Interviewer: The target is a STAS domain-containing protein from Ignatzschineria, possibly a single domain of it.

Its sequence is: MEKRIAEVVEEASIYQLKGCFDKFTIPEKWKQLKGQWESNPPSVIDLSGVEECDSALIALLVEAKRLSPNLAIDSIPENLVQLLELYQVKDLFS

The binder is a nanobody that starts as: DVQLQASGGGSVQAGGSLRLSCVASQNLDEFKIMGWYRQVPGSQRERVALIANDKAYYAGSVEGRFTISRDNAKNSIYLQMNNLKPEDSAVYYCRAQKGGEYWGQGTQVTVSS

The predicted pose of the binder on its target:
């Protein structure tokens, strides 16, 4: 698990996140993704491959939603759902 | 309270076709994401096709062969599977998302060579 790094795979505006998305991996991925998402806003972000995450992933998803208001999030991890409720942003992604 | 009832699975020879159906207990317009996933025992469940924002998206392995569609009058989504291959054999699950995540019970698809 900890051997995997964050990986993003894009297919027709579906962005699949794989591995560990936390405060240590997301800042560098965000630098890469921001330009991509500004040019080609994501239609779906698929979280089924996320093995570990923290609240930094919420910040990434909030930015994704700002760039793509119609964004849908697929397969939200249970622990992330609880954090979304705690931060009162669950409706943003429902 | 959302209930999804999947059906339409079965056995078919390679090259054949099947149509899966999933009936929802609620109006389809209430769901943000609806789709079909499949799972072979011992493997992770994988996305096959989904509808989000009224657009259809497909896994690369099924694109051109499978078609997802919806019929709001029947509260149903469908997966038309053409040119089936043995590697398409799996339990197929329908899924819908409205705040929470809801899954059908699955329907077995078996493709023999």
């Amino acid at each position: 698990m900890e051997k995997r790094i964050a990986e993003v795979v894009e297919e027709a505006s579906i962005y699949q996140l794989k591995g560990c998305f936390d405060k240590f991996t997301i800042p560098e991925k965000w630098k890469q993704l921001k330009g991509q998402w500004e040019s080609n806003p994501p239609s779906v972000i698929d979280l089924s491959g996320v093995e570990e995450c923290d609240s930094a992933l919420i910040a990434l998803l909030v930015e994704a939603k700002r760039l793509s208001p119609n964004l849908a999030i697929d397969s939200i991890p249970e622990n992330l759902v609880q954090l979304l409720e705690l931060y009162q942003v669950k409706d943003l992604f429902s | 309270d959302v209930q999804l009832q999947a059906s339409g699975g079965g056995s078919v020879q390679a090259g054949g076709s099947l149509r899966l159906s999933c009936v929802a207990s609620q109006n389809l317009d209430e769901f943000k994401i609806m789709g079909w996933y499949r799972q072979v025992p011992g493997s992770q469940r994988e996305r096959v096709a989904l509808i989000a924002n009224d657009k259809a998206y497909y896994a690369g392995s099924v694109e051109g062969r499978f078609t997802i569609s919806r019929d709001n009058a029947k509260n149903s989504i469908y997966l038309q599977m053409n040119n089936l291959k043995p590697e398409d054999s799996a339990v197929y699950y329908c899924r819908a998302q409205k705040g929470g995540e809801y899954w059908g019970q699955g329907t077995q698809v078996t493709v023999s060579s």

What is the site like?

Designer: It spans target strands carrying I14, V44, D46, A72, I73 and D74, loop residues including S43, N70, S75 and S94, and helical residues such as V81, K90 and F93. All structures and binding effects here are computed predictions, with no experiment behind them.

Interviewer: The first trial is Y57D, in the binder's CDR2. What happens?

Designer: It is predicted to be damaging. Neither the starting design nor this variant can be placed reliably on the target, so contacts cannot say why. The start remains the template, the best design so far, on which each trial builds.

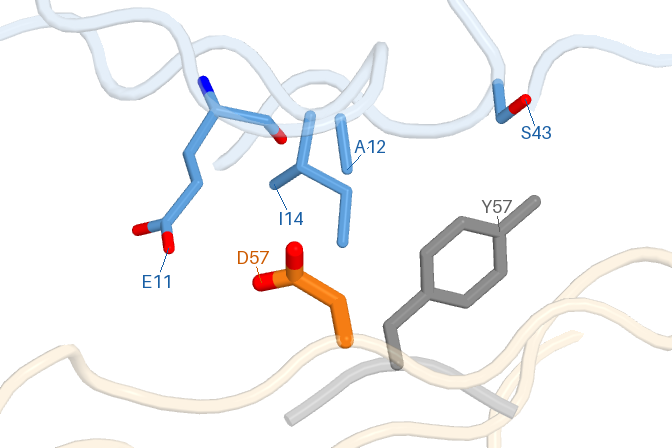
Y57D is shown with the old side chain in gray, the new one in orange, and target residues E11, A12, I14 and S43 in blue. Only one of the repeated predictions is pictured each time, with dashes for its possible hydrogen bonds; a bond that most other predictions lack is treated as absent in the text.

Interviewer: What about K32V, in CDR1?

Designer: That is predicted to be tolerated, with no real change, and is not kept. Replacing the long, charged lysine with valine leaves the binding arrangement uncertain.

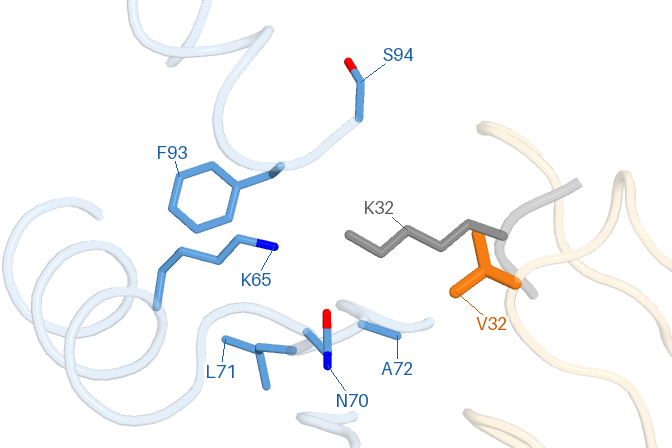
K32V is shown with target residues K65, A72 and S94.

Interviewer: And R95K, in CDR3?

Designer: This mutation is predicted to be advantageous. The nanobody now takes a credible position, with its K95 forming a salt bridge to target D74. Arginine is positive too, so lysine's smaller tip may simply fit better. R95K enters the template.

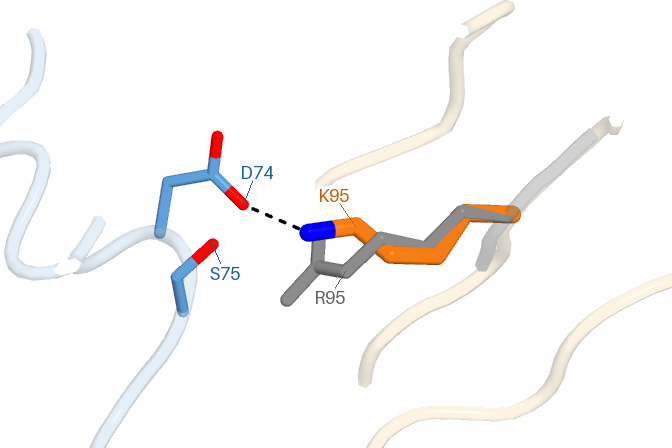
R95K is shown with target residues D74 and S75.

Interviewer: How do G99A and E101L fare together in CDR3?

Designer: The pair is predicted to be tolerated, without gain. Binder G99 grazes target I76 and S94, and alanine only brushes K90. Binder E101 sits near the like-charged target D74 but hydrogen bonds to the S75 backbone. Leucine removes both the repulsion and the bond, which may cancel out. Despite some added packing elsewhere, the template stays.

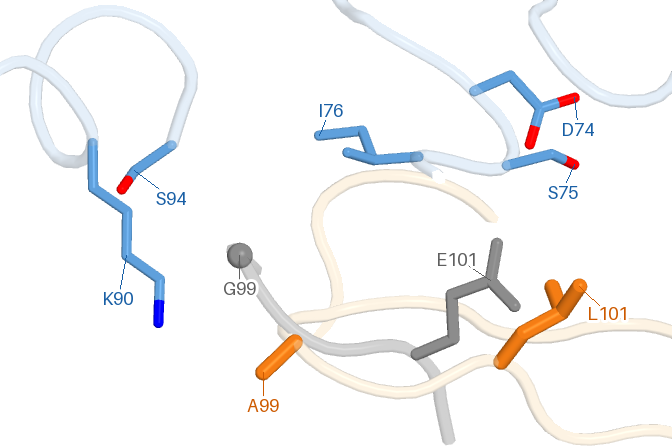
G99A and E101L are shown with target residues D74, S75, I76, K90 and S94.

Interviewer: What does Y57I do?

Designer: It is predicted to be damaging. The tyrosine lies against target I14, S43 and V44, while isoleucine retains only I14. A new hydrogen bond from binder K55 to target S43 apparently cannot make up for the ring's broad coverage, and tyrosine stays.

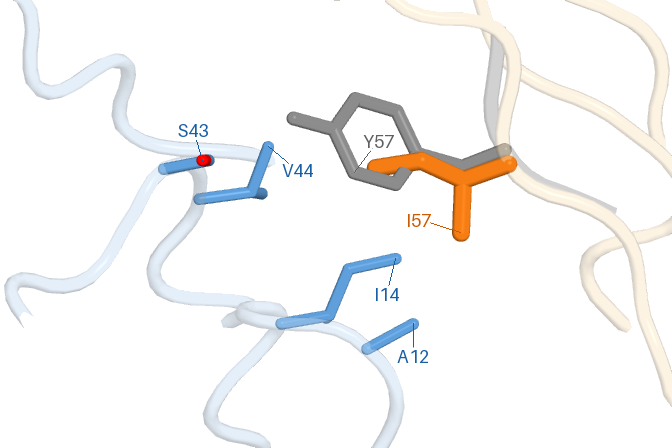
Y57I is shown with target residues I14, S43 and V44.

Interviewer: Suppose Y57W comes with L50K, also in CDR2?

Designer: That combination is predicted to be severely damaging and is dropped. In the template, L50 lightly touches target V44 and D74 while Y57 covers the I14 patch; the variant has no dependable placement. The larger ring, the new charge or both could be responsible.

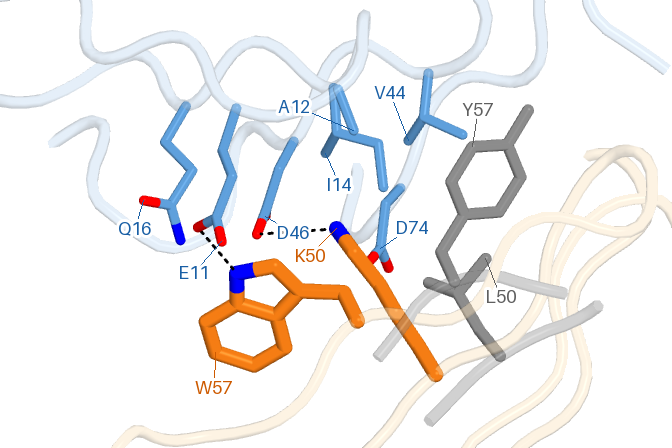
L50K and Y57W are shown with target residues I14, V44, D46 and D74.

Interviewer: And Y57N together with the CDR3 mutation Q97Y?

Designer: These too are predicted to be highly damaging, and neither is kept. Binder Q97 hydrogen bonds to the backbone of target I73. The trial removes both that amide and the ring at binder position 57, and no clear complex remains. Their separate costs are unknown.

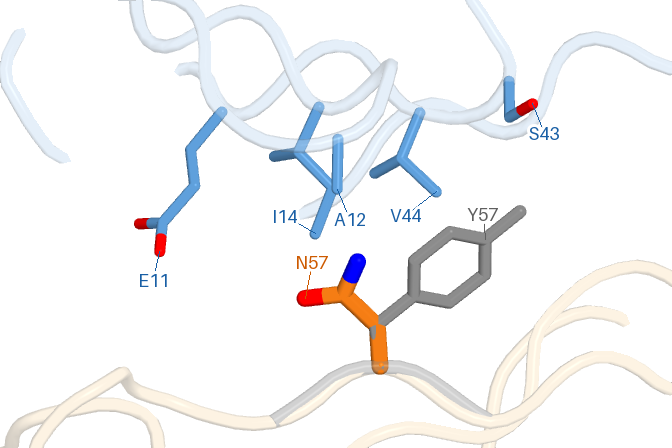
Y57N is laid onto the earlier design's pose, with target residues I14, S43 and V44.

Interviewer: Back in CDR1, what about K32W?

Designer: Tryptophan is predicted to be very damaging. The lysine rests against target A72, although close to the positive K65. Tryptophan removes that charge, yet the nanobody loses its defined position, perhaps because the ring is too bulky. The template is unchanged.

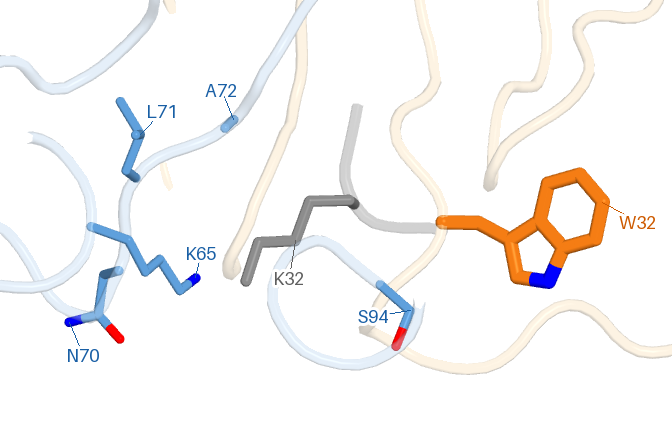
K32W is shown with target residues K65, A72 and S94.

Interviewer: What if two lysines become arginines, K32R and K95R?

Designer: The double swap is predicted to be damaging and is set aside. Binder R32 trades target A72 for packing on S94 and hydrogen bonds to the L71 and S94 backbones, while staying near K65. Binder R95 keeps the bridge to target D74 and adds a bond to S75. These contacts do not explain the decline, though the trial does undo R95K.

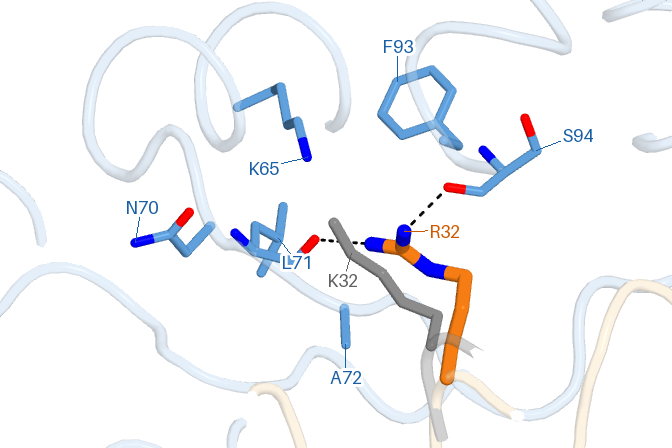
K32R is shown with target residues K65, L71, A72 and S94.

Interviewer: What does the mutation Y57A do?

Designer: It is predicted to be severely damaging and is not kept. The tyrosine covers target I14, S43 and V44, and with alanine the nanobody has no trustworthy placement. A methyl group is probably too small to span that patch.

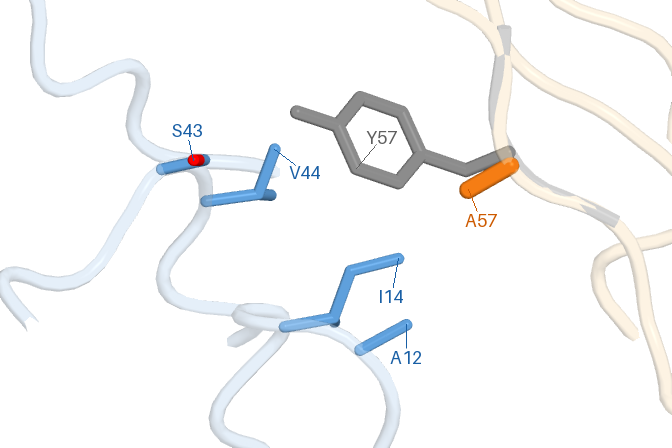
Y57A is laid onto the earlier design's pose, with target residues I14, S43 and V44.

Interviewer: How about I33L in CDR1 with N53P in CDR2?

Designer: Together they are predicted to be damaging, so neither carries forward. Leucine keeps isoleucine's contacts with target A72 and D74 and adds V44. Binder N53, however, packs against target N70 and bonds to its backbone, whereas proline makes no lasting contact. That loss is a plausible cause, but it is not isolated.

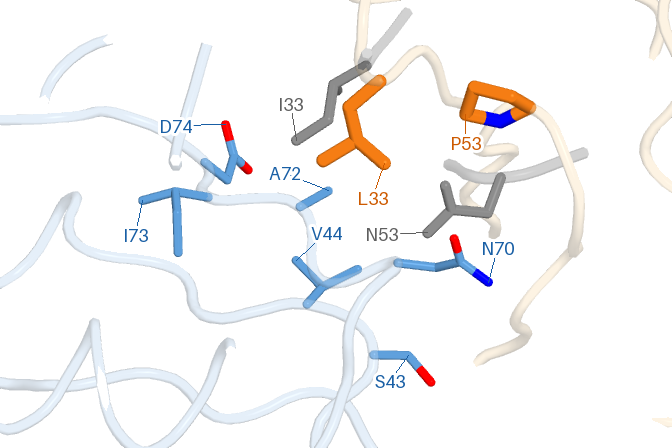
I33L and N53P are shown with target residues V44, N70, A72 and D74.

Interviewer: What does K32T bring?

Designer: It is predicted to be tolerated, leaving things about level. Threonine avoids the repulsion from target K65 and touches S94 instead of A72, possibly an even trade. The template keeps lysine.

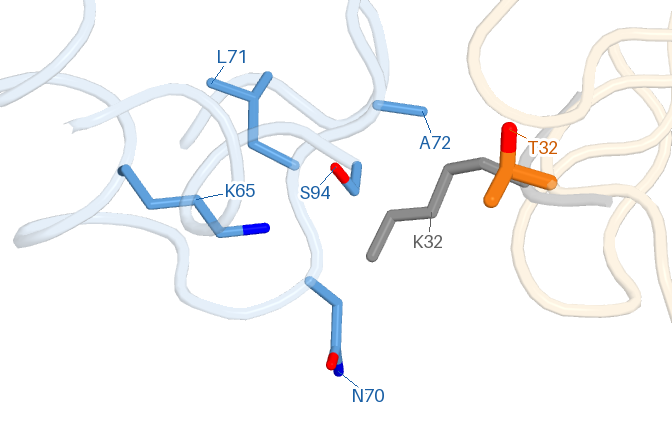
K32T is shown with target residues K65, A72 and S94.

Interviewer: And K32V combined with G99S?

Designer: This pair is predicted to be advantageous, and both join the template. Valine contacts target A72 and S94 with no charge to repel K65. Serine settles against target K90, where glycine only skims nearby residues. K32V alone makes no clear difference in the starting design, but that background lacks K95, so the credit cannot be divided.

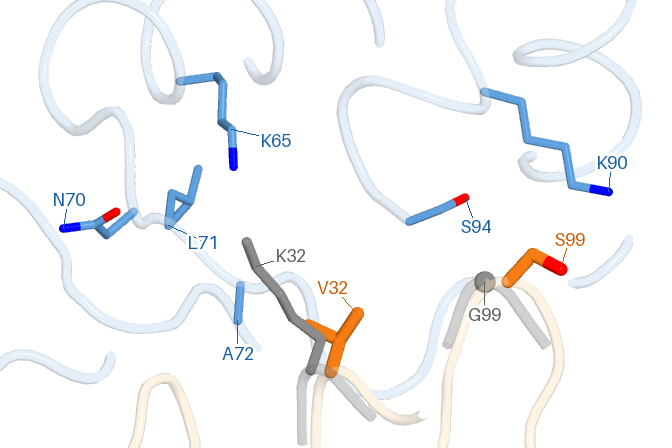
K32V and G99S are shown with target residues K65, A72, K90 and S94.

Interviewer: What happens with Y57F?

Designer: Phenylalanine is predicted to be tolerated, with nothing gained, so tyrosine stays. In this template Y57 hydrogen bonds to target S43. Phenylalanine loses that bond but covers I14, S43 and V44, suggesting that the ring matters more than the hydroxyl.

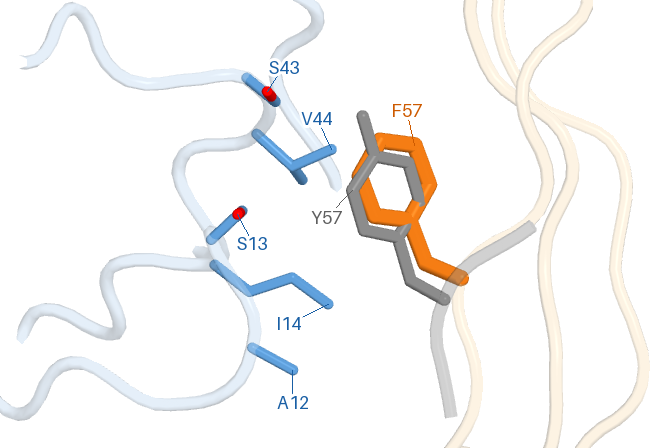
Y57F is shown with target residues I14, S43 and V44.

Interviewer: And Q97H?

Designer: It is predicted to be severely damaging. Glutamine bonds to the backbones of target I73 and S75, and with histidine no reliable complex is modeled. A rigid ring probably cannot match the flexible amide's reach and geometry. Glutamine is retained.

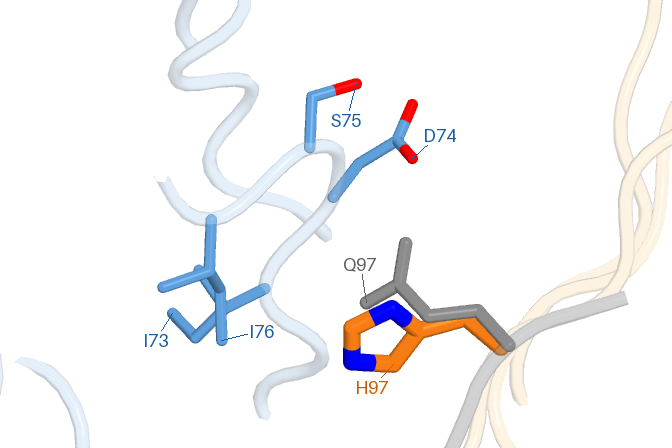
Q97H is shown with target residues I73, D74 and S75.

Interviewer: What about S99L?

Designer: Leucine is predicted to be advantageous. Serine contacts only target K90, whereas leucine nestles among V81, K90, F93 and S94. It likely buries nonpolar surface against the valine, the phenylalanine and the lysine's carbon chain. L99 enters the template.

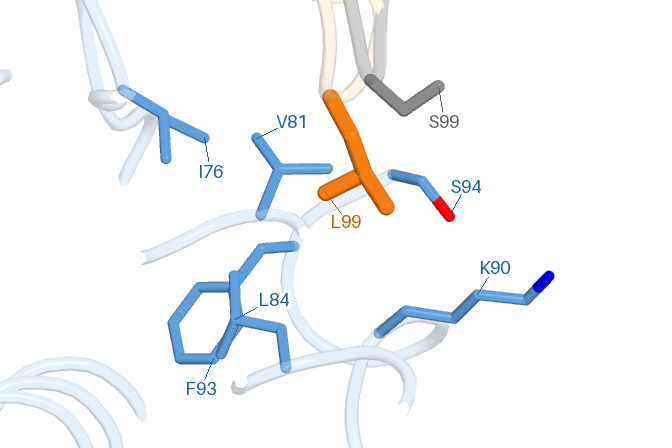
S99L is shown with target residues V81, K90, F93 and S94.

Interviewer: How do I33Y and L50I fare?

Designer: They are predicted to be strongly damaging and are discarded. Tyrosine keeps the packing on target A72 and D74 and adds a bond to D74, while binder I50 only grazes target V44. Elsewhere, binder V32 loses target A72 and S94, binder R47 leaves target I14 and gains a bridge to D74, and binder E101 nears that same acid. The larger tyrosine may shift the interface, though L50I could contribute.

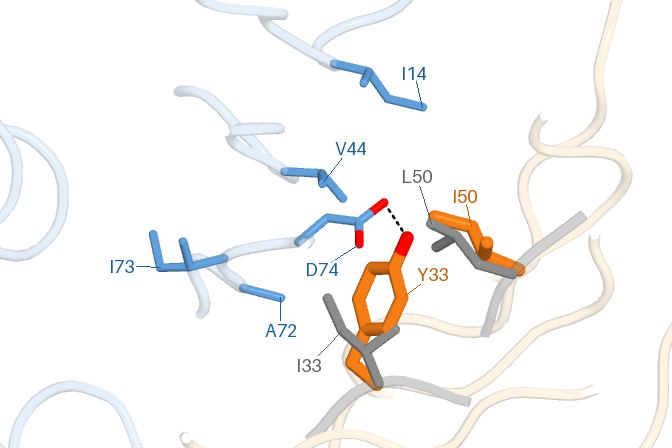
I33Y and L50I are shown with target residues I14, V44, A72 and D74.

Interviewer: Which design comes out best?

Designer: The one carrying K32V, R95K and G99L relative to the start. It is predicted to be far better than the starting design, with moderate confidence in its interface.

Its sequence is: DVQLQASGGGSVQAGGSLRLSCVASQNLDEFVIMGWYRQVPGSQRERVALIANDKAYYAGSVEGRFTISRDNAKNSIYLQMNNLKPEDSAVYYCKAQKLGEYWGQGTQVTVSS

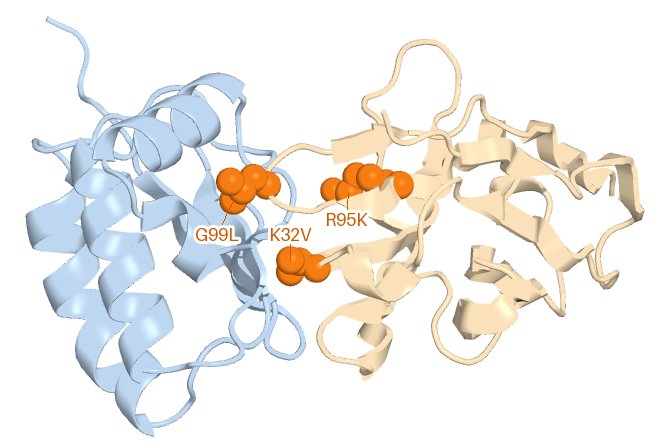
The whole final complex is shown with the target in pale blue, the binder in pale orange and the side chains that differ from the start as orange spheres.

Interviewer: What does this target want from a binder?

Designer: The predictions favor a polar center flanked by nonpolar packing. Target D74 pairs with lysine at binder position 95 and hydrogen bonds to framework Y37, while framework R47 bridges to target D46. The amides of binder Q97 and N53 engage the target's backbone. Around them, the models prefer leucine at 99 against the helical patch, tyrosine or phenylalanine at 57 over target I14 and V44, and compact aliphatic residues at 32 and 33. They disfavor removing the ring at 57, placing tryptophan at 32 or histidine at 97, and, less certainly, proline at 53 or tyrosine at 33.